# Minibinder mutants against a Bdellovibrio chemoreceptor zinc-binding domain-containing protein

Target: MKTNDIVLAHAKYKLSLRNFVENGSELQVPDEDLLFWLRDNKRSLSHLPAFQHLEKEHEAFCNYVSAVLTLVDAGQRSQARELIKSEMFVLLSEEIVSSIAVLERAAK

Starting binder: MSALEVFEILMKNQPKIRDILSKLSPEQKQRVLQAIVIVIMYAAKHNDDDDDDEESRRARRKFLEAALDIHAILDEHLKQ

The predicted pose of the binder on its target:
Amino acid sequence: MKTNDIVLAHAKYKLSLRNFVENGSELQVPDEDLLFWLRDNKRSLSHLPAFQHLEKEHEAFCNYVSAVLTLVDAGQRSQARELIKSEMFVLLSEEIVSSIAVLERAAK
Amino acid sequence: MSALEVFEILMKNQPKIRDILSKLSPEQKQRVLQAIVIVIMYAAKHNDDDDDDEESRRARRKFLEAALDIHAILDEHLKQ
């Protein structure tokens, strides 16, 4: 999967999460494309600081999403909605996209 | 301070938090964002401080450490 594809998959996942929280629509598979990409590339890329940074950012993002899903499951949909609209969620996502770009340059 | 109170403080101060984060080094920004996520996870999963098993005590400790880290950074910027 190319880096453009994983950035697109990440964006699609965020839209799916928002629809789930706001409308109760079916939640697509979690941000697995980035997870699998990191796993598949760890052996060749884990020496790069940008890869290590991306791994930590992805972990933080997944934990944030876990908190959102826990709130929805507990009937706290208003708070879950606030979390996905927050500047903190935006920043976590921007850091992932930025790190993918840095990693792409470093891997060349 | 309870996890819900910290959660509400974070939500009510989002523009200030974003501004502070934009001034940090990439490493500091990552550390603060991870601490914020720990606070949010704890707030989402627990509202009962009466749990006394080892896992609950460890999670509470991590939450308190993360909250102190966030407070220290915010307090430093308020002095500027």

All structures and binding outcomes described here were computed, and none was measured.

Mutant 1. With lysine in place of Arg18, glutamate in place of Gln34 and isoleucine in place of Val37, the binder was less likely to bind, by the model, than the starting design, which remained the template. No reliable complex emerged. Arg18 had formed salt bridges with target Glu87 and Glu94, which the shorter lysine may have reached less well.

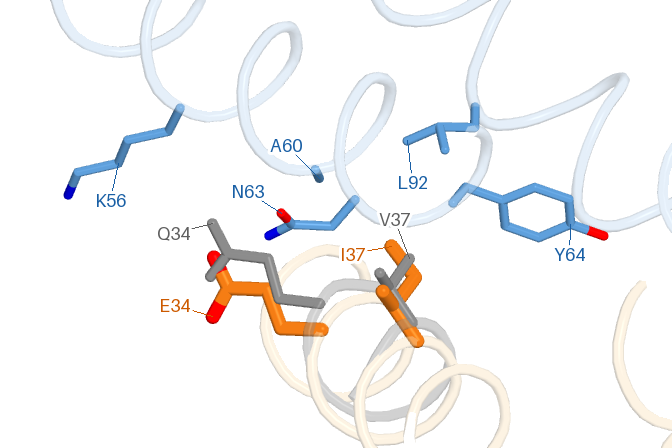
Isoleucine in place of Val37 and glutamate in place of Gln34 near target Lys56, Ala60 and Tyr64, with old side chains gray, new ones orange and target residues blue. Only one of the repeated predictions is pictured each time, with dashes for its possible hydrogen bonds; the text follows the consensus of the predictions, so the two can differ.

Mutant 2. Arginine in place of Gln14, methionine in place of Gln30 and leucine in place of Ala44 made predicted binding less likely. The binder's position became uncertain. Gln14 had hydrogen-bonded to the backbone of target Glu87, and Gln30 to target His53, a bond methionine is poorly suited to make.

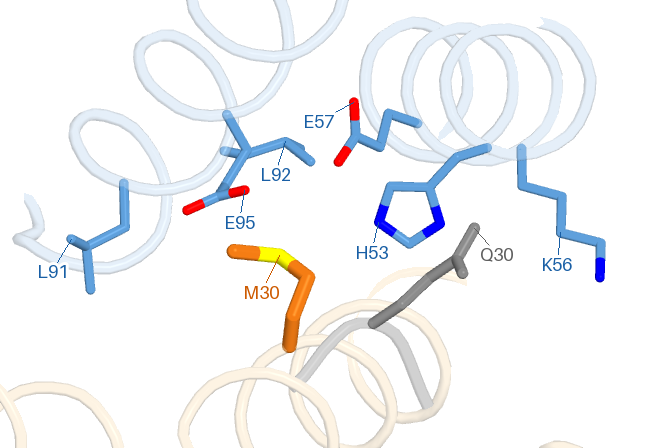
Methionine in place of Gln30, with target His53, Lys56 and Glu57.

Mutant 3. Histidine in place of Lys29 and arginine in place of Ala44 lowered the modelled chance of binding. No dependable arrangement was found. Ala44 had nestled against target Ala67, Thr70 and Leu71, probably leaving little room for a long, charged side chain.

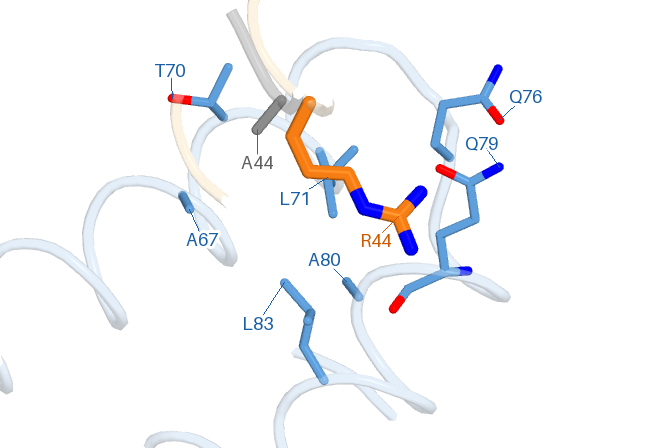
Arginine in place of Ala44, laid onto the template's pose beside target Ala67, Thr70 and Leu71.

Mutant 4. Given leucine in place of Arg18, glutamine in place of Leu21 and isoleucine in place of Leu33, the binder was predicted to be less likely to bind. The model could not place it firmly. Leucine could not reproduce the salt bridges of Arg18, and branched isoleucine may have fitted target Leu92 less well.

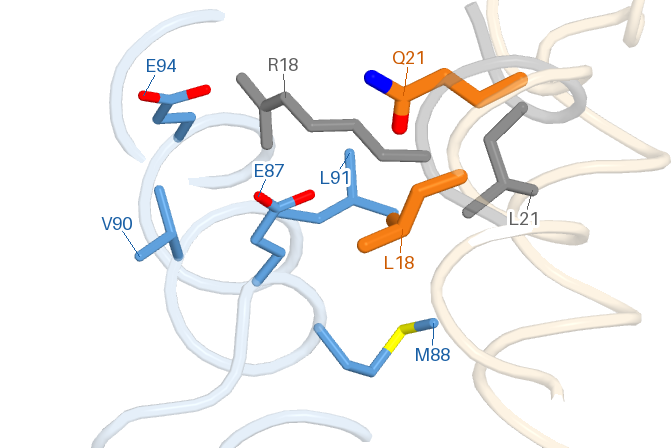
Leucine in place of Arg18 and glutamine in place of Leu21, with target Glu87, Leu91 and Glu94.

Mutant 5. Methionine in place of Gln14, isoleucine in place of Lys29 and valine in place of Ile36 left binding less likely, by the model. The complex was poorly defined. The replacements removed the amide that bonded to target Glu87 and the charge that paired with Glu95, and shortened a side chain resting on Met88.

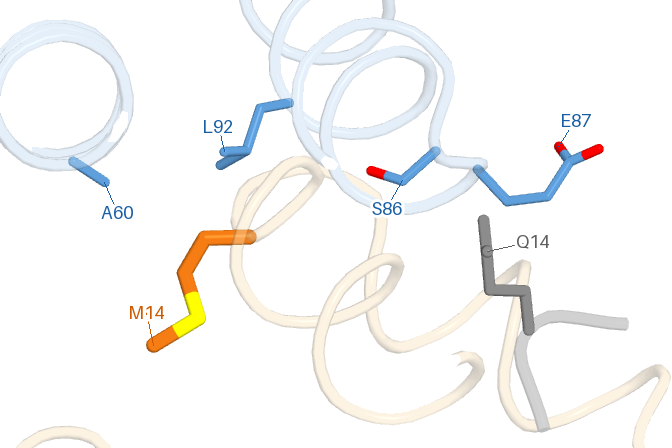
Methionine in place of Gln14, laid onto the template's pose near target Ser86 and Glu87.

Mutant 6. The model rated arginine in place of Gln14, tyrosine in place of Arg18 and threonine in place of Gln30 as less likely to bind. It gave no trustworthy structure. All the original residues had made polar bonds, to target Glu87, Glu94 or His53, so any of the replacements could have been responsible.

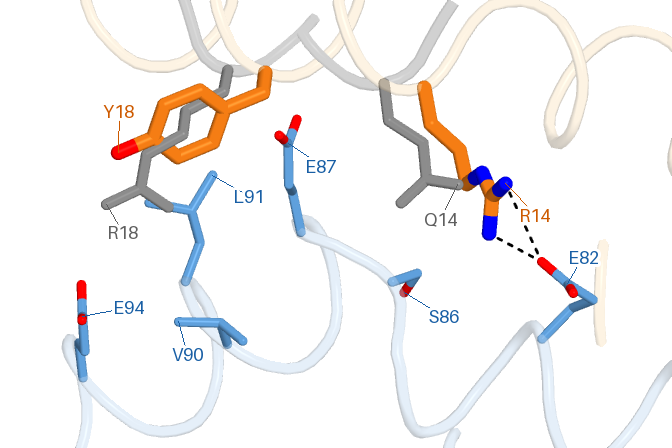
Tyrosine in place of Arg18 and arginine in place of Gln14, with target Ser86, Glu87 and Glu94.

Mutant 7. Phenylalanine in place of Leu33 and proline in place of Ala44 made the binder less likely to bind, by the model. Its placement was unresolved. Proline probably disturbed the binder's second helix, and the aromatic ring may have crowded target Leu92.

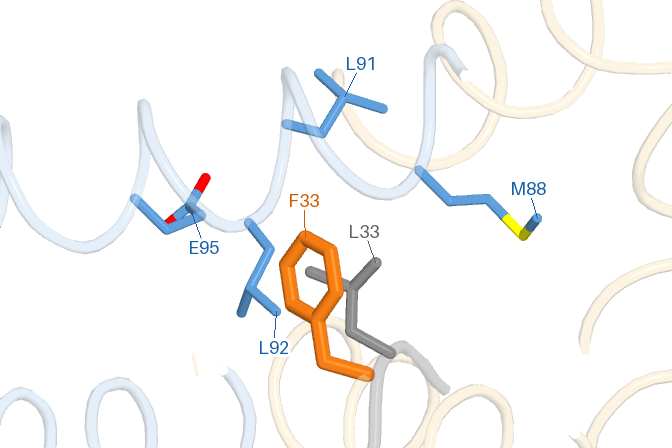
Phenylalanine in place of Leu33, with target Met88, Leu91, Leu92 and Glu95.

Mutant 8. Arginine in place of Lys29, arginine in place of Gln30 and alanine in place of Val37 made predicted binding more likely, and this became the template. Arg29 kept the salt bridge to target Glu95, while Arg30 lay along His53 and reached Glu57. Ala37 touched only target Ala60, but binder Gln34 now also met Ala60 and binder Lys45 hydrogen-bonded to Ser66. The smaller residue may have let the helix settle closer.

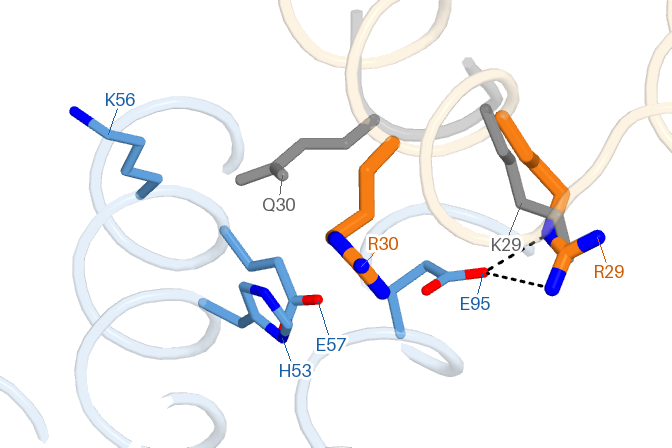
Arginine in place of both Gln30 and Lys29, with target His53, Glu57 and Glu95.

Mutant 9. With glutamine in place of Arg30, leucine in place of Ile40 and aspartate in place of Met41, the modelled likelihood of binding fell. Gln30 and Asp41 made hydrogen bonds to the target's His53 backbone and Ser66, respectively. However, Leu40 lost target Met88 and binder Ala44 lost Leu71, so poorer nonpolar packing may have outweighed those bonds.

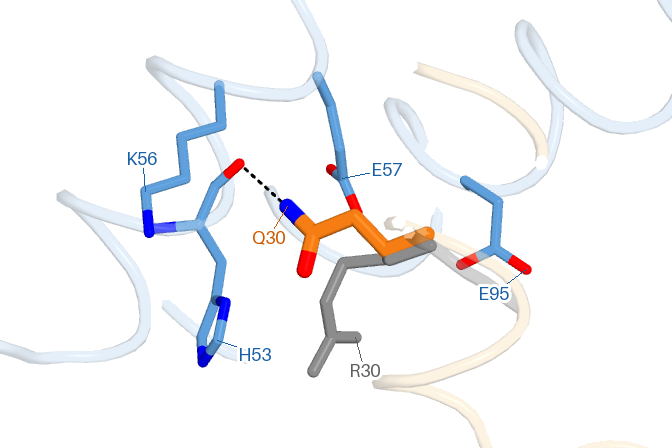
Glutamine in place of Arg30, with target His53, Lys56 and Glu57.

Mutant 10. Lysine in place of Arg18, leucine in place of Arg29 and leucine in place of Met41 left the binder far less likely to bind, by the model. No credible complex remained. Arg18 had lain against target Glu87, Arg29 had paired with Glu95, and Met41 had covered the polar Asn63 and Ser66, which may suit a branched hydrocarbon poorly.

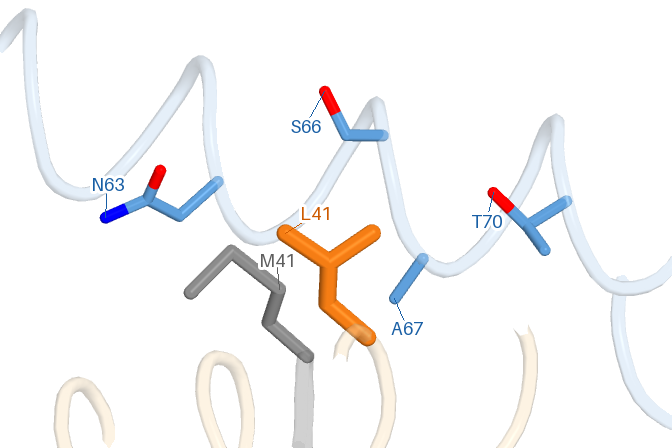
Leucine in place of Met41, with target Asn63, Ser66 and Ala67.

Mutant 11. Carrying arginine in place of Ser22 and asparagine in place of Met41, the binder was predicted to be more likely to bind and became the template. Ser22 had made no lasting contact, whereas Arg22 reached target Leu91 and formed a salt bridge with Glu94. Asn41 hydrogen-bonded to the backbone of target Asn63. Either new polar link could explain the gain.

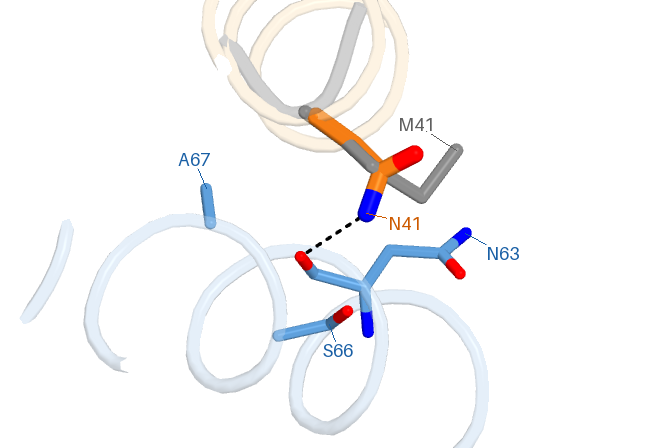
Asparagine in place of Met41, with target Asn63, Ser66 and Ala67.

Mutant 12. Phenylalanine in place of Arg18, phenylalanine in place of Ile40 and isoleucine in place of Asn41 made modelled binding far less likely. The binder had no well-supported position. The new side chains could supply neither the salt bridge to target Glu87 nor the hydrogen bond to Asn63, and Phe40 may have been too bulky beside Tyr64.

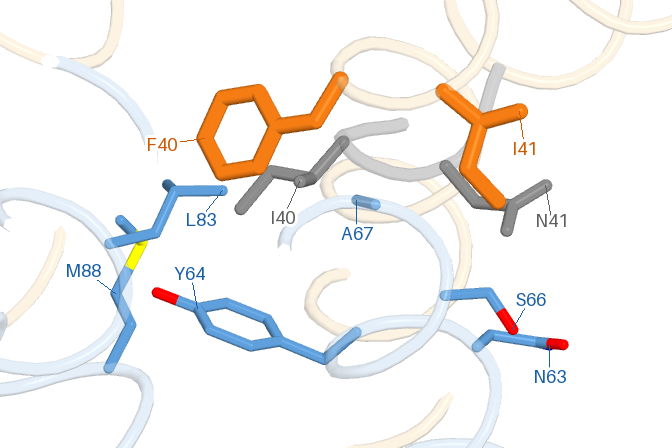
Phenylalanine in place of Ile40 and isoleucine in place of Asn41, with target Asn63, Tyr64 and Leu83.

Mutant 13. Phenylalanine in place of Ile9 and glutamine in place of Arg29 left the binder about as likely to bind, by the model, and the template was kept. Position 9 stayed out of the interface. Gln29 gave up the salt bridge to target Glu95, but binder Arg30 and Leu33 picked up contacts with that glutamate, perhaps compensating.

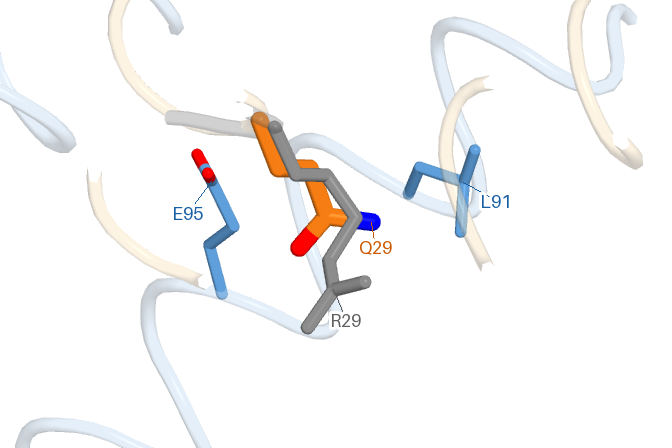
Glutamine in place of Arg29, with target Leu91 and Glu95.

Mutant 14. Methionine in place of Phe7, methionine in place of Arg30 and isoleucine in place of Leu33 reduced the predicted chance of binding. Met7 lost target Leu83, and Ile33 lost Met88. Met30 still lay on target His53 and Glu57, but without a positive charge to complement the glutamate.

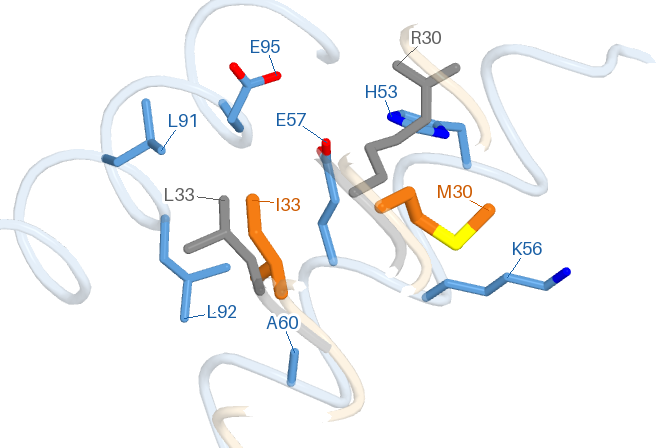
Isoleucine in place of Leu33 and methionine in place of Arg30, with target His53, Glu57, Leu91 and Leu92.

Mutant 15. With glutamate in place of Ile9, tyrosine in place of Pro15 and methionine in place of Ile40, binding was more likely, by the model, and this mutant became the template. Flexible Met40 reached target Met88 as well as Tyr64 and Leu83. Tyr15 added a contact with target Glu87, and removing proline may have steadied the binder's first helix. Glu9 did not engage the target.

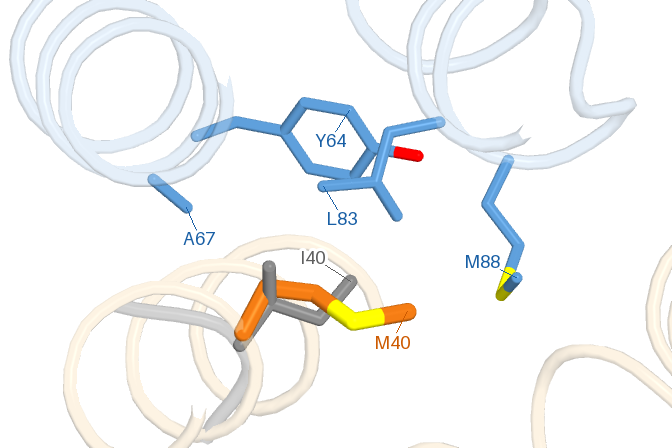
Methionine in place of Ile40, with target Tyr64, Leu83 and Met88.

Mutant 16. The model judged alanine in place of Gln14, isoleucine in place of Leu21 and isoleucine in place of Arg22 less likely to bind. Ala14 only grazed target Ser86 and lost the hydrogen bond to the Glu87 backbone, a plausible cause. Contacts with target Leu91 changed little at positions 21 and 22, although binder Asn41 lost a bond to Ser66.

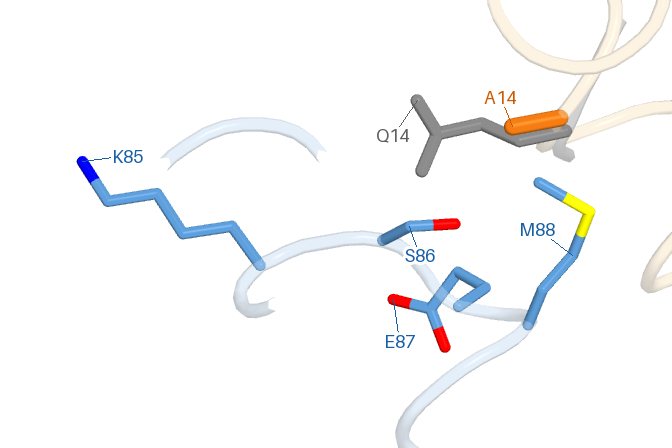
Alanine in place of Gln14, with target Ser86 and Glu87.

Mutant 17. Tyrosine in place of Leu10, leucine in place of Arg30 and asparagine in place of Ile36 made predicted binding far less likely. No convincing complex formed. Leu10 and Ile36 had both rested on target Met88, which probably favored their aliphatic side chains, and leucine could not replace the hydrogen bond from Arg30 to target His53.

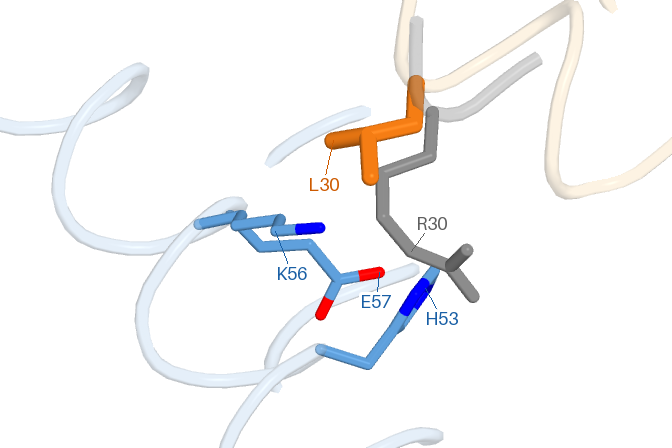
Leucine in place of Arg30, with target His53, Lys56 and Glu57.

Mutant 18. Given leucine in place of Phe7, tyrosine in place of Leu33 and valine in place of Ala44, the binder was far less likely to bind, by the model. Leu7 only brushed target Leu83, but Tyr33 and Val44 kept their predecessors' partners, and Tyr33 added target Glu95. The contacts did not explain so large a drop, though crowding was possible.

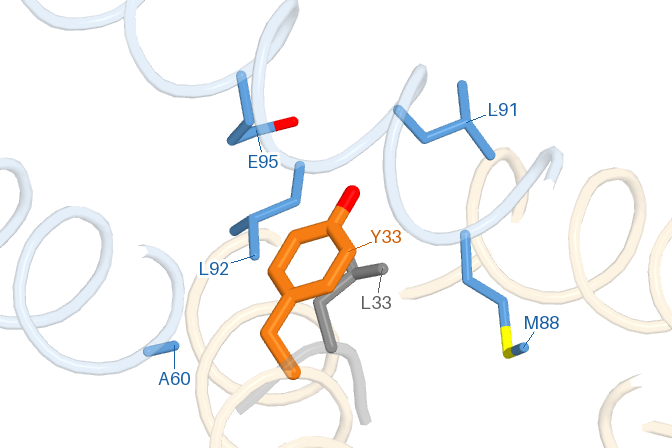
Tyrosine in place of Leu33, with target Leu91, Leu92 and Glu95.

Mutant 19. Alanine in place of Phe7, asparagine in place of Glu8 and proline in place of Glu54 raised the modelled likelihood of binding, and all were kept. None of the new residues held a contact with the target. Binder Met11 gained target Leu83 as positions 7 and 40 lost it, but the contacts offered no clear reason for the improvement.

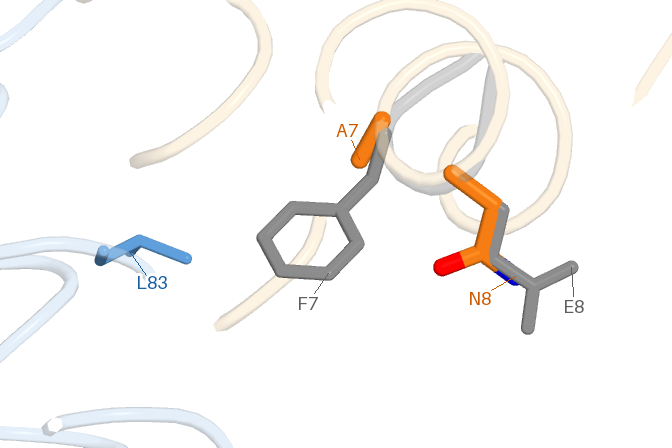
Alanine in place of Phe7 and asparagine in place of Glu8, with target Leu83.

Mutant 19 was the best design overall, combining the replacements from mutants 8, 11, 15 and 19. By the model, it was far more likely to bind than the starting design, and its interface was predicted with confidence.

Final binder: MSALEVANELMKNQYKIRDILRKLSPEQRRRVLQAIAIVMNYAAKHNDDDDDDPESRRARRKFLEAALDIHAILDEHLKQ

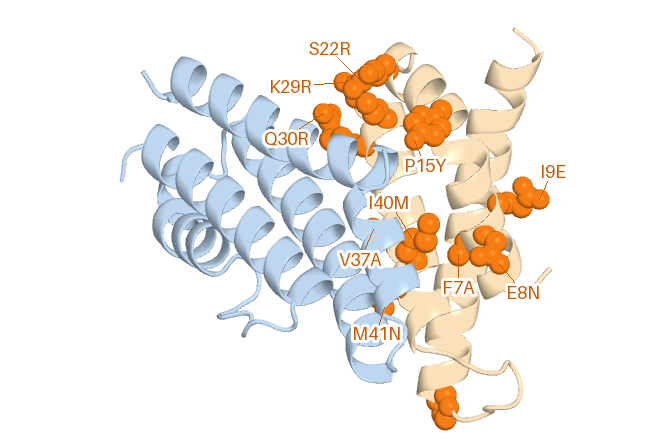
The final complex, with the target pale blue, the binder pale orange and side chains that differ from the start shown as orange spheres.

Because replacements always came in groups, the preference at any one position remained an inference. The predictions favored a nonpolar center, with binder Leu10, Met11, Ile36 and Met40 around target Met88, and Leu21 and Leu33 against the patch formed by target Leu91 and Leu92. They favored alanine at binder position 37, facing target Ala60 and Tyr64, and at position 44, facing Ala67, Thr70 and Leu71.

Around that center, the predictions favored long, positive side chains: binder Arg18 at target Glu87, Arg22 at Glu94, and Arg30 at His53 and Glu57. Arg29 paired with target Glu95, though glutamine was tolerated there. Neutral amides suited the target's exposed backbone, with binder Gln14 bonding to Glu87 and Asn41 to Asn63.

The changes to avoid, by the model, were replacing binder Gln14, Arg18, Leu33 or Ala44, putting a nonpolar residue at position 30, and putting a branched hydrocarbon at position 41. Every mutant carrying one of these was predicted to be less likely to bind than its template.